Interviewer: The target is a Ty3 transposon capsid-like protein domain-containing protein from Gossypium: MYARGIREHFGTDSFIDPMTELVILKQHGSVDQFHDGFLSLLNLLNLPEQHALSIFISNLKTEIGQYLKLFKPQTLVEGYNLARQVKNIVLGQVKKGFTVGSASSSS

The starting nanobody, numbered sequentially, is: QVQLVESGGGLVQAGGSLRLSCAASRRLTYNERIAWFRQAPGKEREFVAKILWVYGTPTYGDSVKGRFTISRDKGKNTVYLQMDSLKPEDTAVYYCAATSRPSRYLRPEEADYWGQGTQVTVSS

Designer: Every structure, and every gain or loss described here, is a computational estimate rather than a measurement.

Interviewer: Should the binder mutation Val54 to Trp go into affinity maturation?

Designer: Yes, it is predicted to boost binding and joins the running best. In CDR2, valine makes no steady contact, whereas tryptophan hydrogen-bonds to target Glu49, presumably through its indole NH. Binder Tyr55 now packs against that glutamate too.

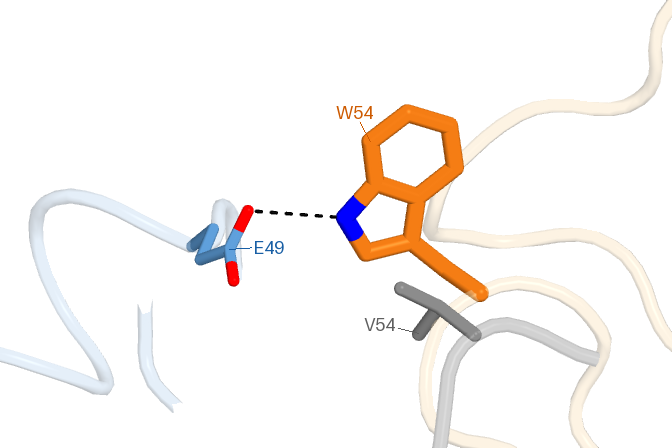
Val54 to Trp beside target Glu49, with the old side chain gray, the new one orange and the target blue. In every panel, a dashed line is a polar contact in that particular model; some don't hold up in repeat predictions, and the text doesn't count them.

Interviewer: How do Asn31 to Tyr and Arg33 to Ser together alter recognition?

Designer: Predicted recognition worsens sharply, leaving no reliable pose. Both sit in CDR1: Asn31 rests against target Asn46, while Arg33 hydrogen-bonds to Asn46 and the backbone of target Asn43 and Leu45. Serine is probably too short for that, but this step cannot separate the mutations.

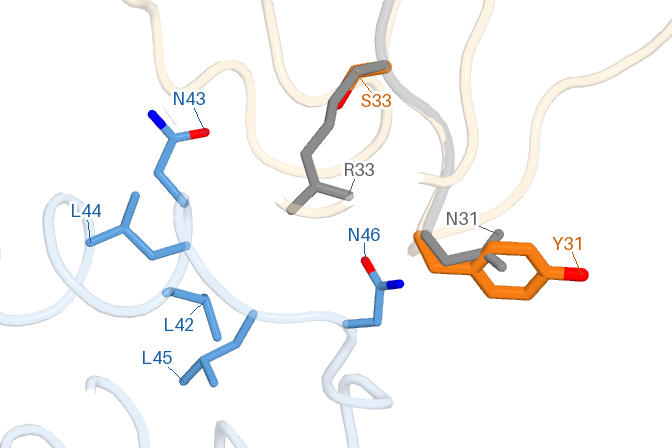
Asn31 to Tyr and Arg33 to Ser, overlaid on the earlier pose near target Leu42 through Asn46.

Interviewer: Does Arg33 to Trp alone compromise recognition?

Designer: Yes, severely: the prediction finds no convincing docking. Tryptophan's rigid ring has one hydrogen-bond donor, and likely cannot reproduce arginine's network with target Asn43, Leu45 and Asn46.

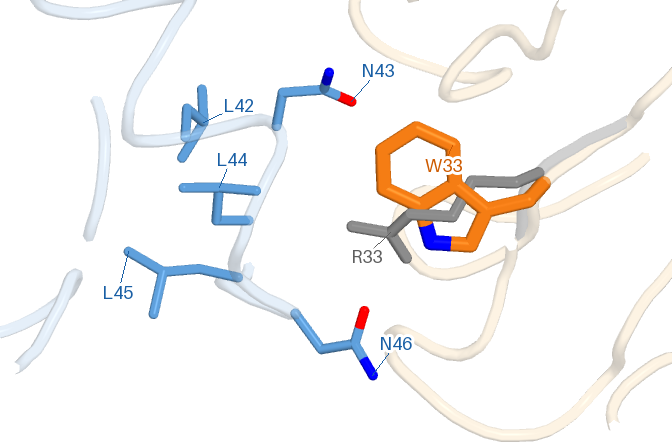
Arg33 to Trp, overlaid on the earlier pose near target Leu42 through Asn46.

Interviewer: Is Pro58 to Leu worth taking forward?

Designer: No, it is expected to undermine binding badly, and the pose becomes uncertain. Pro58 only grazes target Asn43, so contacts don't explain this. Its ring may hold CDR2 in shape.

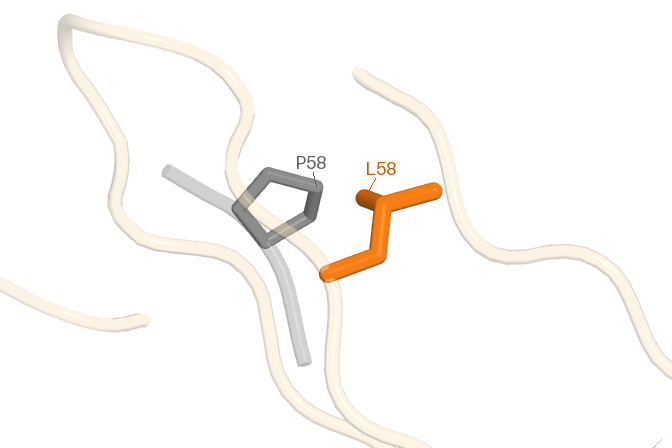
Pro58 to Leu, with no target residue close enough to draw.

Interviewer: What does Tyr30 to Gly do to recognition?

Designer: It is predicted to worsen greatly, with no dependable placement. This CDR1 tyrosine lies against the target loop at Asn46, Leu47 and Pro48. Glycine removes that whole packing surface and may loosen the binder's loop.

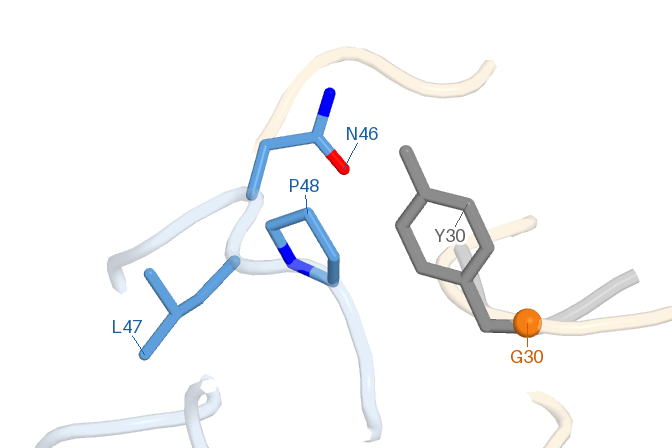
Tyr30 to Gly beside target Asn46, Leu47 and Pro48.

Interviewer: Does Leu52 to Thr impair recognition?

Designer: Yes, heavily, and the modelled complex no longer settles. Leu52 merely brushes target Leu42 and Asn43, too little to explain this. Perhaps its hydrophobic bulk supports neighbouring binder side chains.

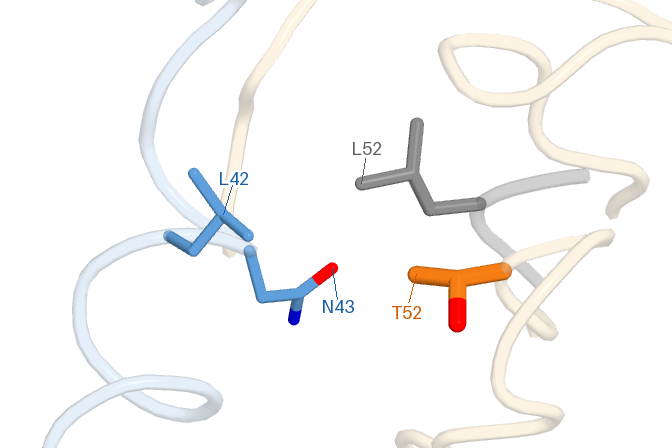
Leu52 to Thr near target Leu42 and Asn43.

Interviewer: Should Tyr55 to Lys go into the maturation round?

Designer: No, predicted binding falls steeply, without a trustworthy pose. In the running best, this CDR2 tyrosine packs against target Leu42, Glu49 and Leu76, and hydrogen-bonds to the backbone of Leu47 and Glu49. A flexible, charged lysine probably suits those leucines poorly, despite the acid nearby.

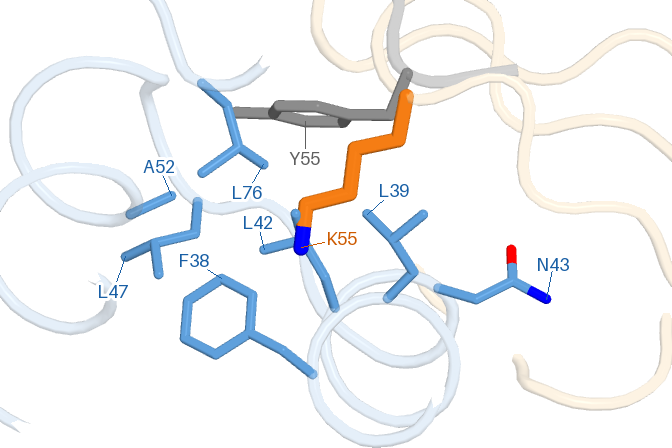
Tyr55 to Lys, overlaid on the earlier pose near target Leu42, Leu47 and Leu76.

Interviewer: How does Arg33 to Val change recognition?

Designer: It is computed to be much worse, with the docking unresolved. Valine's side chain cannot hydrogen-bond, so it offers no replacement for arginine's links to target Asn43, Leu45 and Asn46.

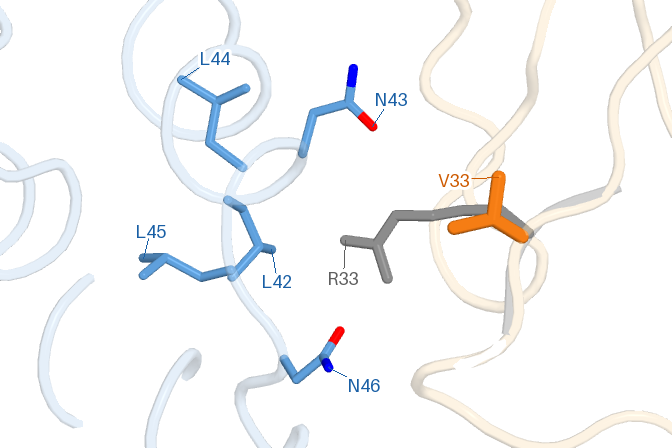
Arg33 to Val, overlaid on the earlier pose near target Leu42 through Asn46.

Interviewer: Do Leu52 to Ser and Ser100 to Lys compromise recognition?

Designer: Yes, the predicted loss is large and no clear pose emerges. Serine, like threonine earlier, strips hydrophobic bulk from position 52, beside target Leu42 and Asn43. Lysine might crowd the backbone hydrogen bond from CDR3's Ser100 to target Asn46. Either or both could be responsible.

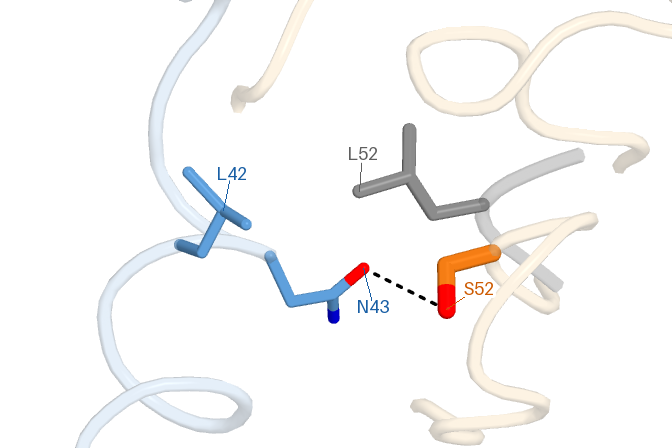
Leu52 to Ser near target Leu42 and Asn43.

Interviewer: Does Thr57 to Val belong in affinity maturation?

Designer: Yes, modelled binding improves, and the running best takes it on. In CDR2, threonine packs against target Leu39 and Asn43; valine steadily touches only Asn43 here. No added contact explains the gain, though swapping a hydroxyl for a methyl may suit this partly hydrophobic helix face.

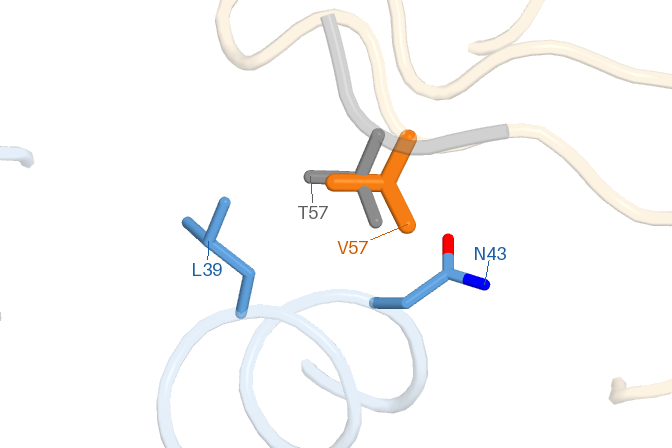
Thr57 to Val beside target Leu39 and Asn43.

Interviewer: How does Val57 to Met affect recognition?

Designer: Predicted recognition worsens, so valine stays. Methionine reaches beyond target Asn43 to Leu39 and Ser40, and binder Leu52 now packs against Asn43. Extra contact evidently need not help; a compact, branched side chain may fit better than a long, flexible one.

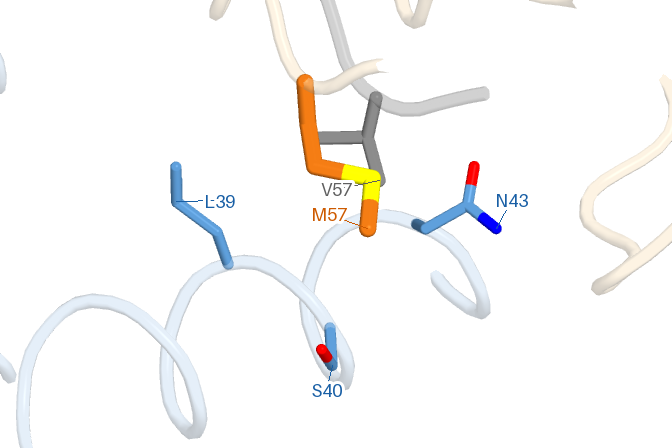
Val57 to Met beside target Leu39, Ser40 and Asn43.

Interviewer: Do Asn31 to Thr and Pro102 to Gln harm recognition?

Designer: Yes, drastically, with no credible pose predicted. Asn31 touches target Asn46, while Pro102 in CDR3 nestles against target Leu44, Leu45 and Asn46. Losing its rigid, nonpolar ring is a plausible cause, but neither mutation appears alone.

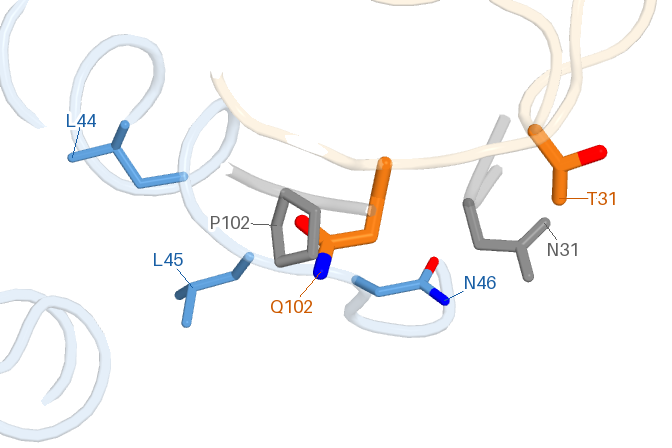
Pro102 to Gln and Asn31 to Thr near target Leu44, Leu45 and Asn46.

Interviewer: Should Ser100 to Thr and Ala111 to Val be taken forward?

Designer: Yes, together they raise predicted binding, and both enter the running best. Threonine keeps serine's backbone hydrogen bond to target Asn46, and position 111 makes no steady target contact before or after. These branched residues might steady CDR3, but the contacts give no explanation, and neither earns individual credit.

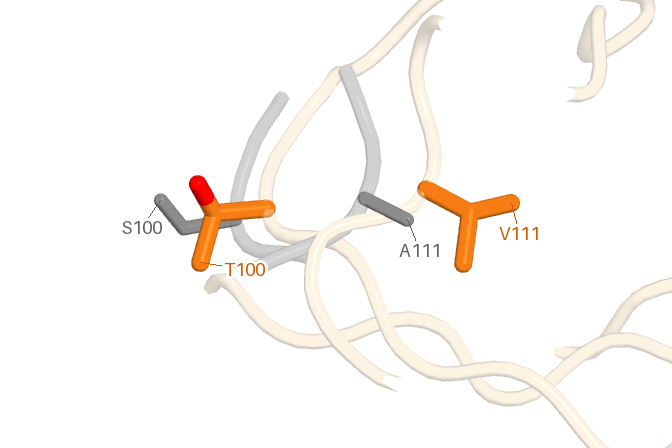
Ser100 to Thr and Ala111 to Val, with no target residue close enough to draw.

Interviewer: How does Asn31 to Arg alter recognition?

Designer: It improves in the prediction, so arginine joins the running best. It packs against target Asn46 as asparagine does, while binder Arg104 loses its contact with target Leu44. The contacts leave this gain unexplained.

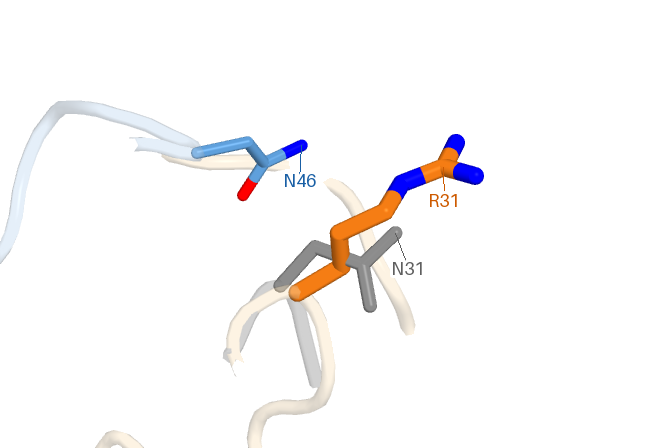
Asn31 to Arg beside target Asn46.

Interviewer: Does Trp54 to Ala compromise recognition?

Designer: Yes, predicted binding drops sharply. Tryptophan both packs against and hydrogen-bonds to target Glu49, whereas alanine, like the original valine, makes no steady contact. Reaching that glutamate seems to take a large side chain.

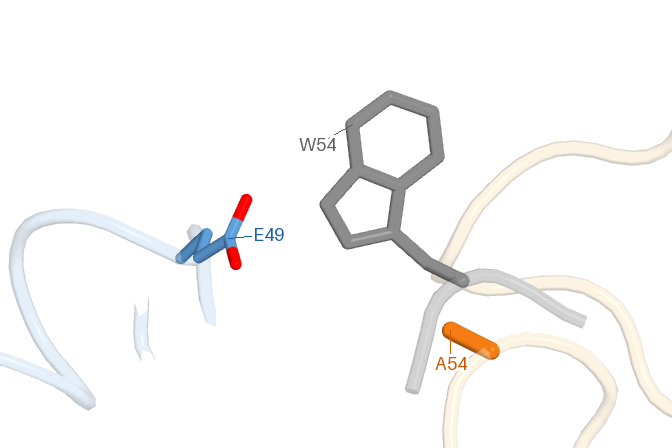
Trp54 to Ala beside target Glu49.

Interviewer: Should Arg33 to His go into affinity maturation?

Designer: No, it is expected to weaken binding greatly, leaving the pose undetermined. Histidine can donate hydrogen bonds, but probably lacks the reach and multiple donors with which arginine bridges target Asn43, Leu45 and Asn46.

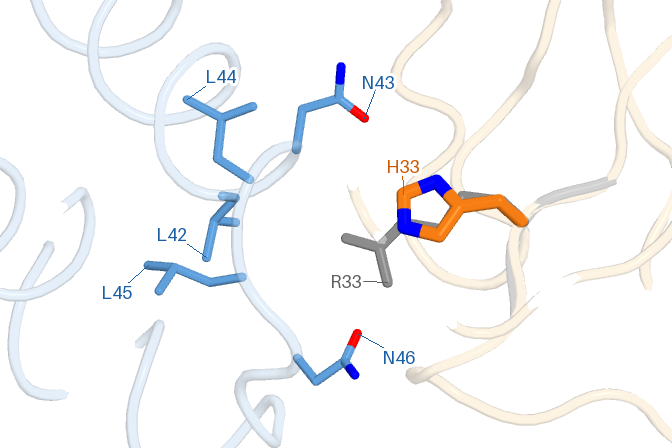
Arg33 to His, overlaid on the earlier pose near target Leu42 through Asn46.

Interviewer: How does Tyr30 to Phe change recognition?

Designer: Predicted recognition is far worse, and the pose shifts. The ring moves from target Asn46, Leu47 and Pro48 to Pro48 and Glu49. Binder Arg33 loses its hydrogen bond to Asn46, and Trp54 lets go of Glu49. New packing by binder Arg31, Leu52 and Tyr55, against target Pro48, Asn43 and Leu39 respectively, does not compensate. Tyrosine's hydroxyl apparently matters, though no hydrogen bond from it to the target is seen.

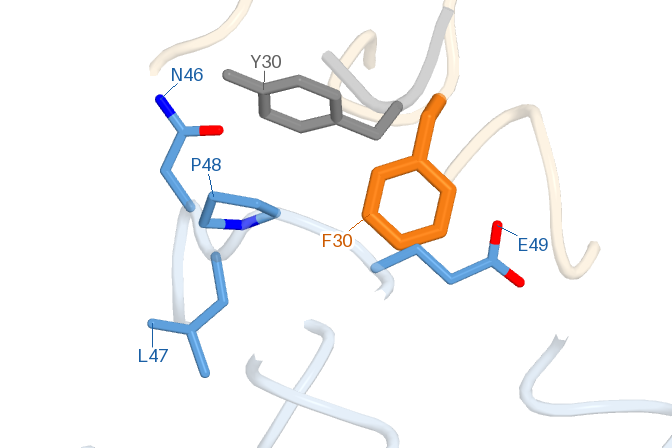
Tyr30 to Phe beside target Asn46, Leu47, Pro48 and Glu49.

Interviewer: Which design comes out best overall?

Designer: The one carrying Arg31, Trp54, Val57, Thr100 and Val111. It is predicted to bind far better than the start, with a confidently modelled interface: QVQLVESGGGLVQAGGSLRLSCAASRRLTYRERIAWFRQAPGKEREFVAKILWWYGVPTYGDSVKGRFTISRDKGKNTVYLQMDSLKPEDTAVYYCAATTRPSRYLRPEEVDYWGQGTQVTVSS

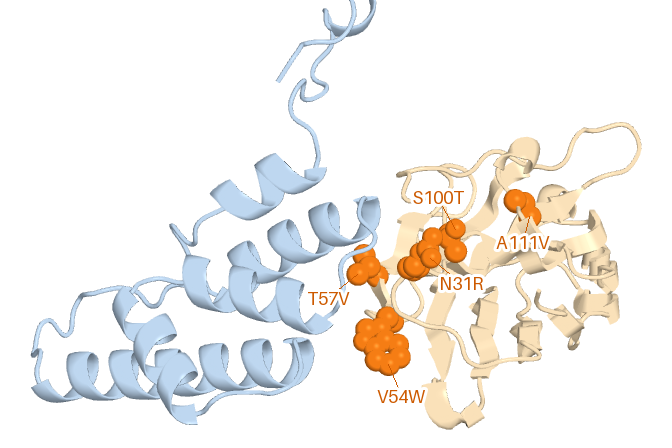
The final complex, with the target pale blue, the binder pale orange and the mutated side chains as orange spheres.

Interviewer: What does this target want from a binder?

Designer: The predictions favor a grip on the target's Leu45 to Pro48 loop and its flanking helices. In CDR1, they favor Arg33 hydrogen-bonding to target Asn43, Leu45 and Asn46, Tyr30 lying along the loop, and Arg31 against Asn46.

In CDR2, they favor large aromatics that also hydrogen-bond: Trp54 at target Glu49, and Tyr55 against target Leu42, Glu49 and Leu76. Position 57 does best with compact, nonpolar valine, while Thr59, never varied, hydrogen-bonds to target Asn43.

In CDR3, the favored design has Pro102 against target Leu44 through Asn46 and Thr100 bonded to Asn46 through the backbone, with Val111 alongside as a pair, though Pro102 and Thr100 are never varied in isolation.

The predictions argue against replacing Arg33, shrinking Trp54, putting lysine at 55 or methionine at 57, or removing even the hydroxyl of Tyr30. They also favor keeping Leu52 and Pro58, however little target those two touch.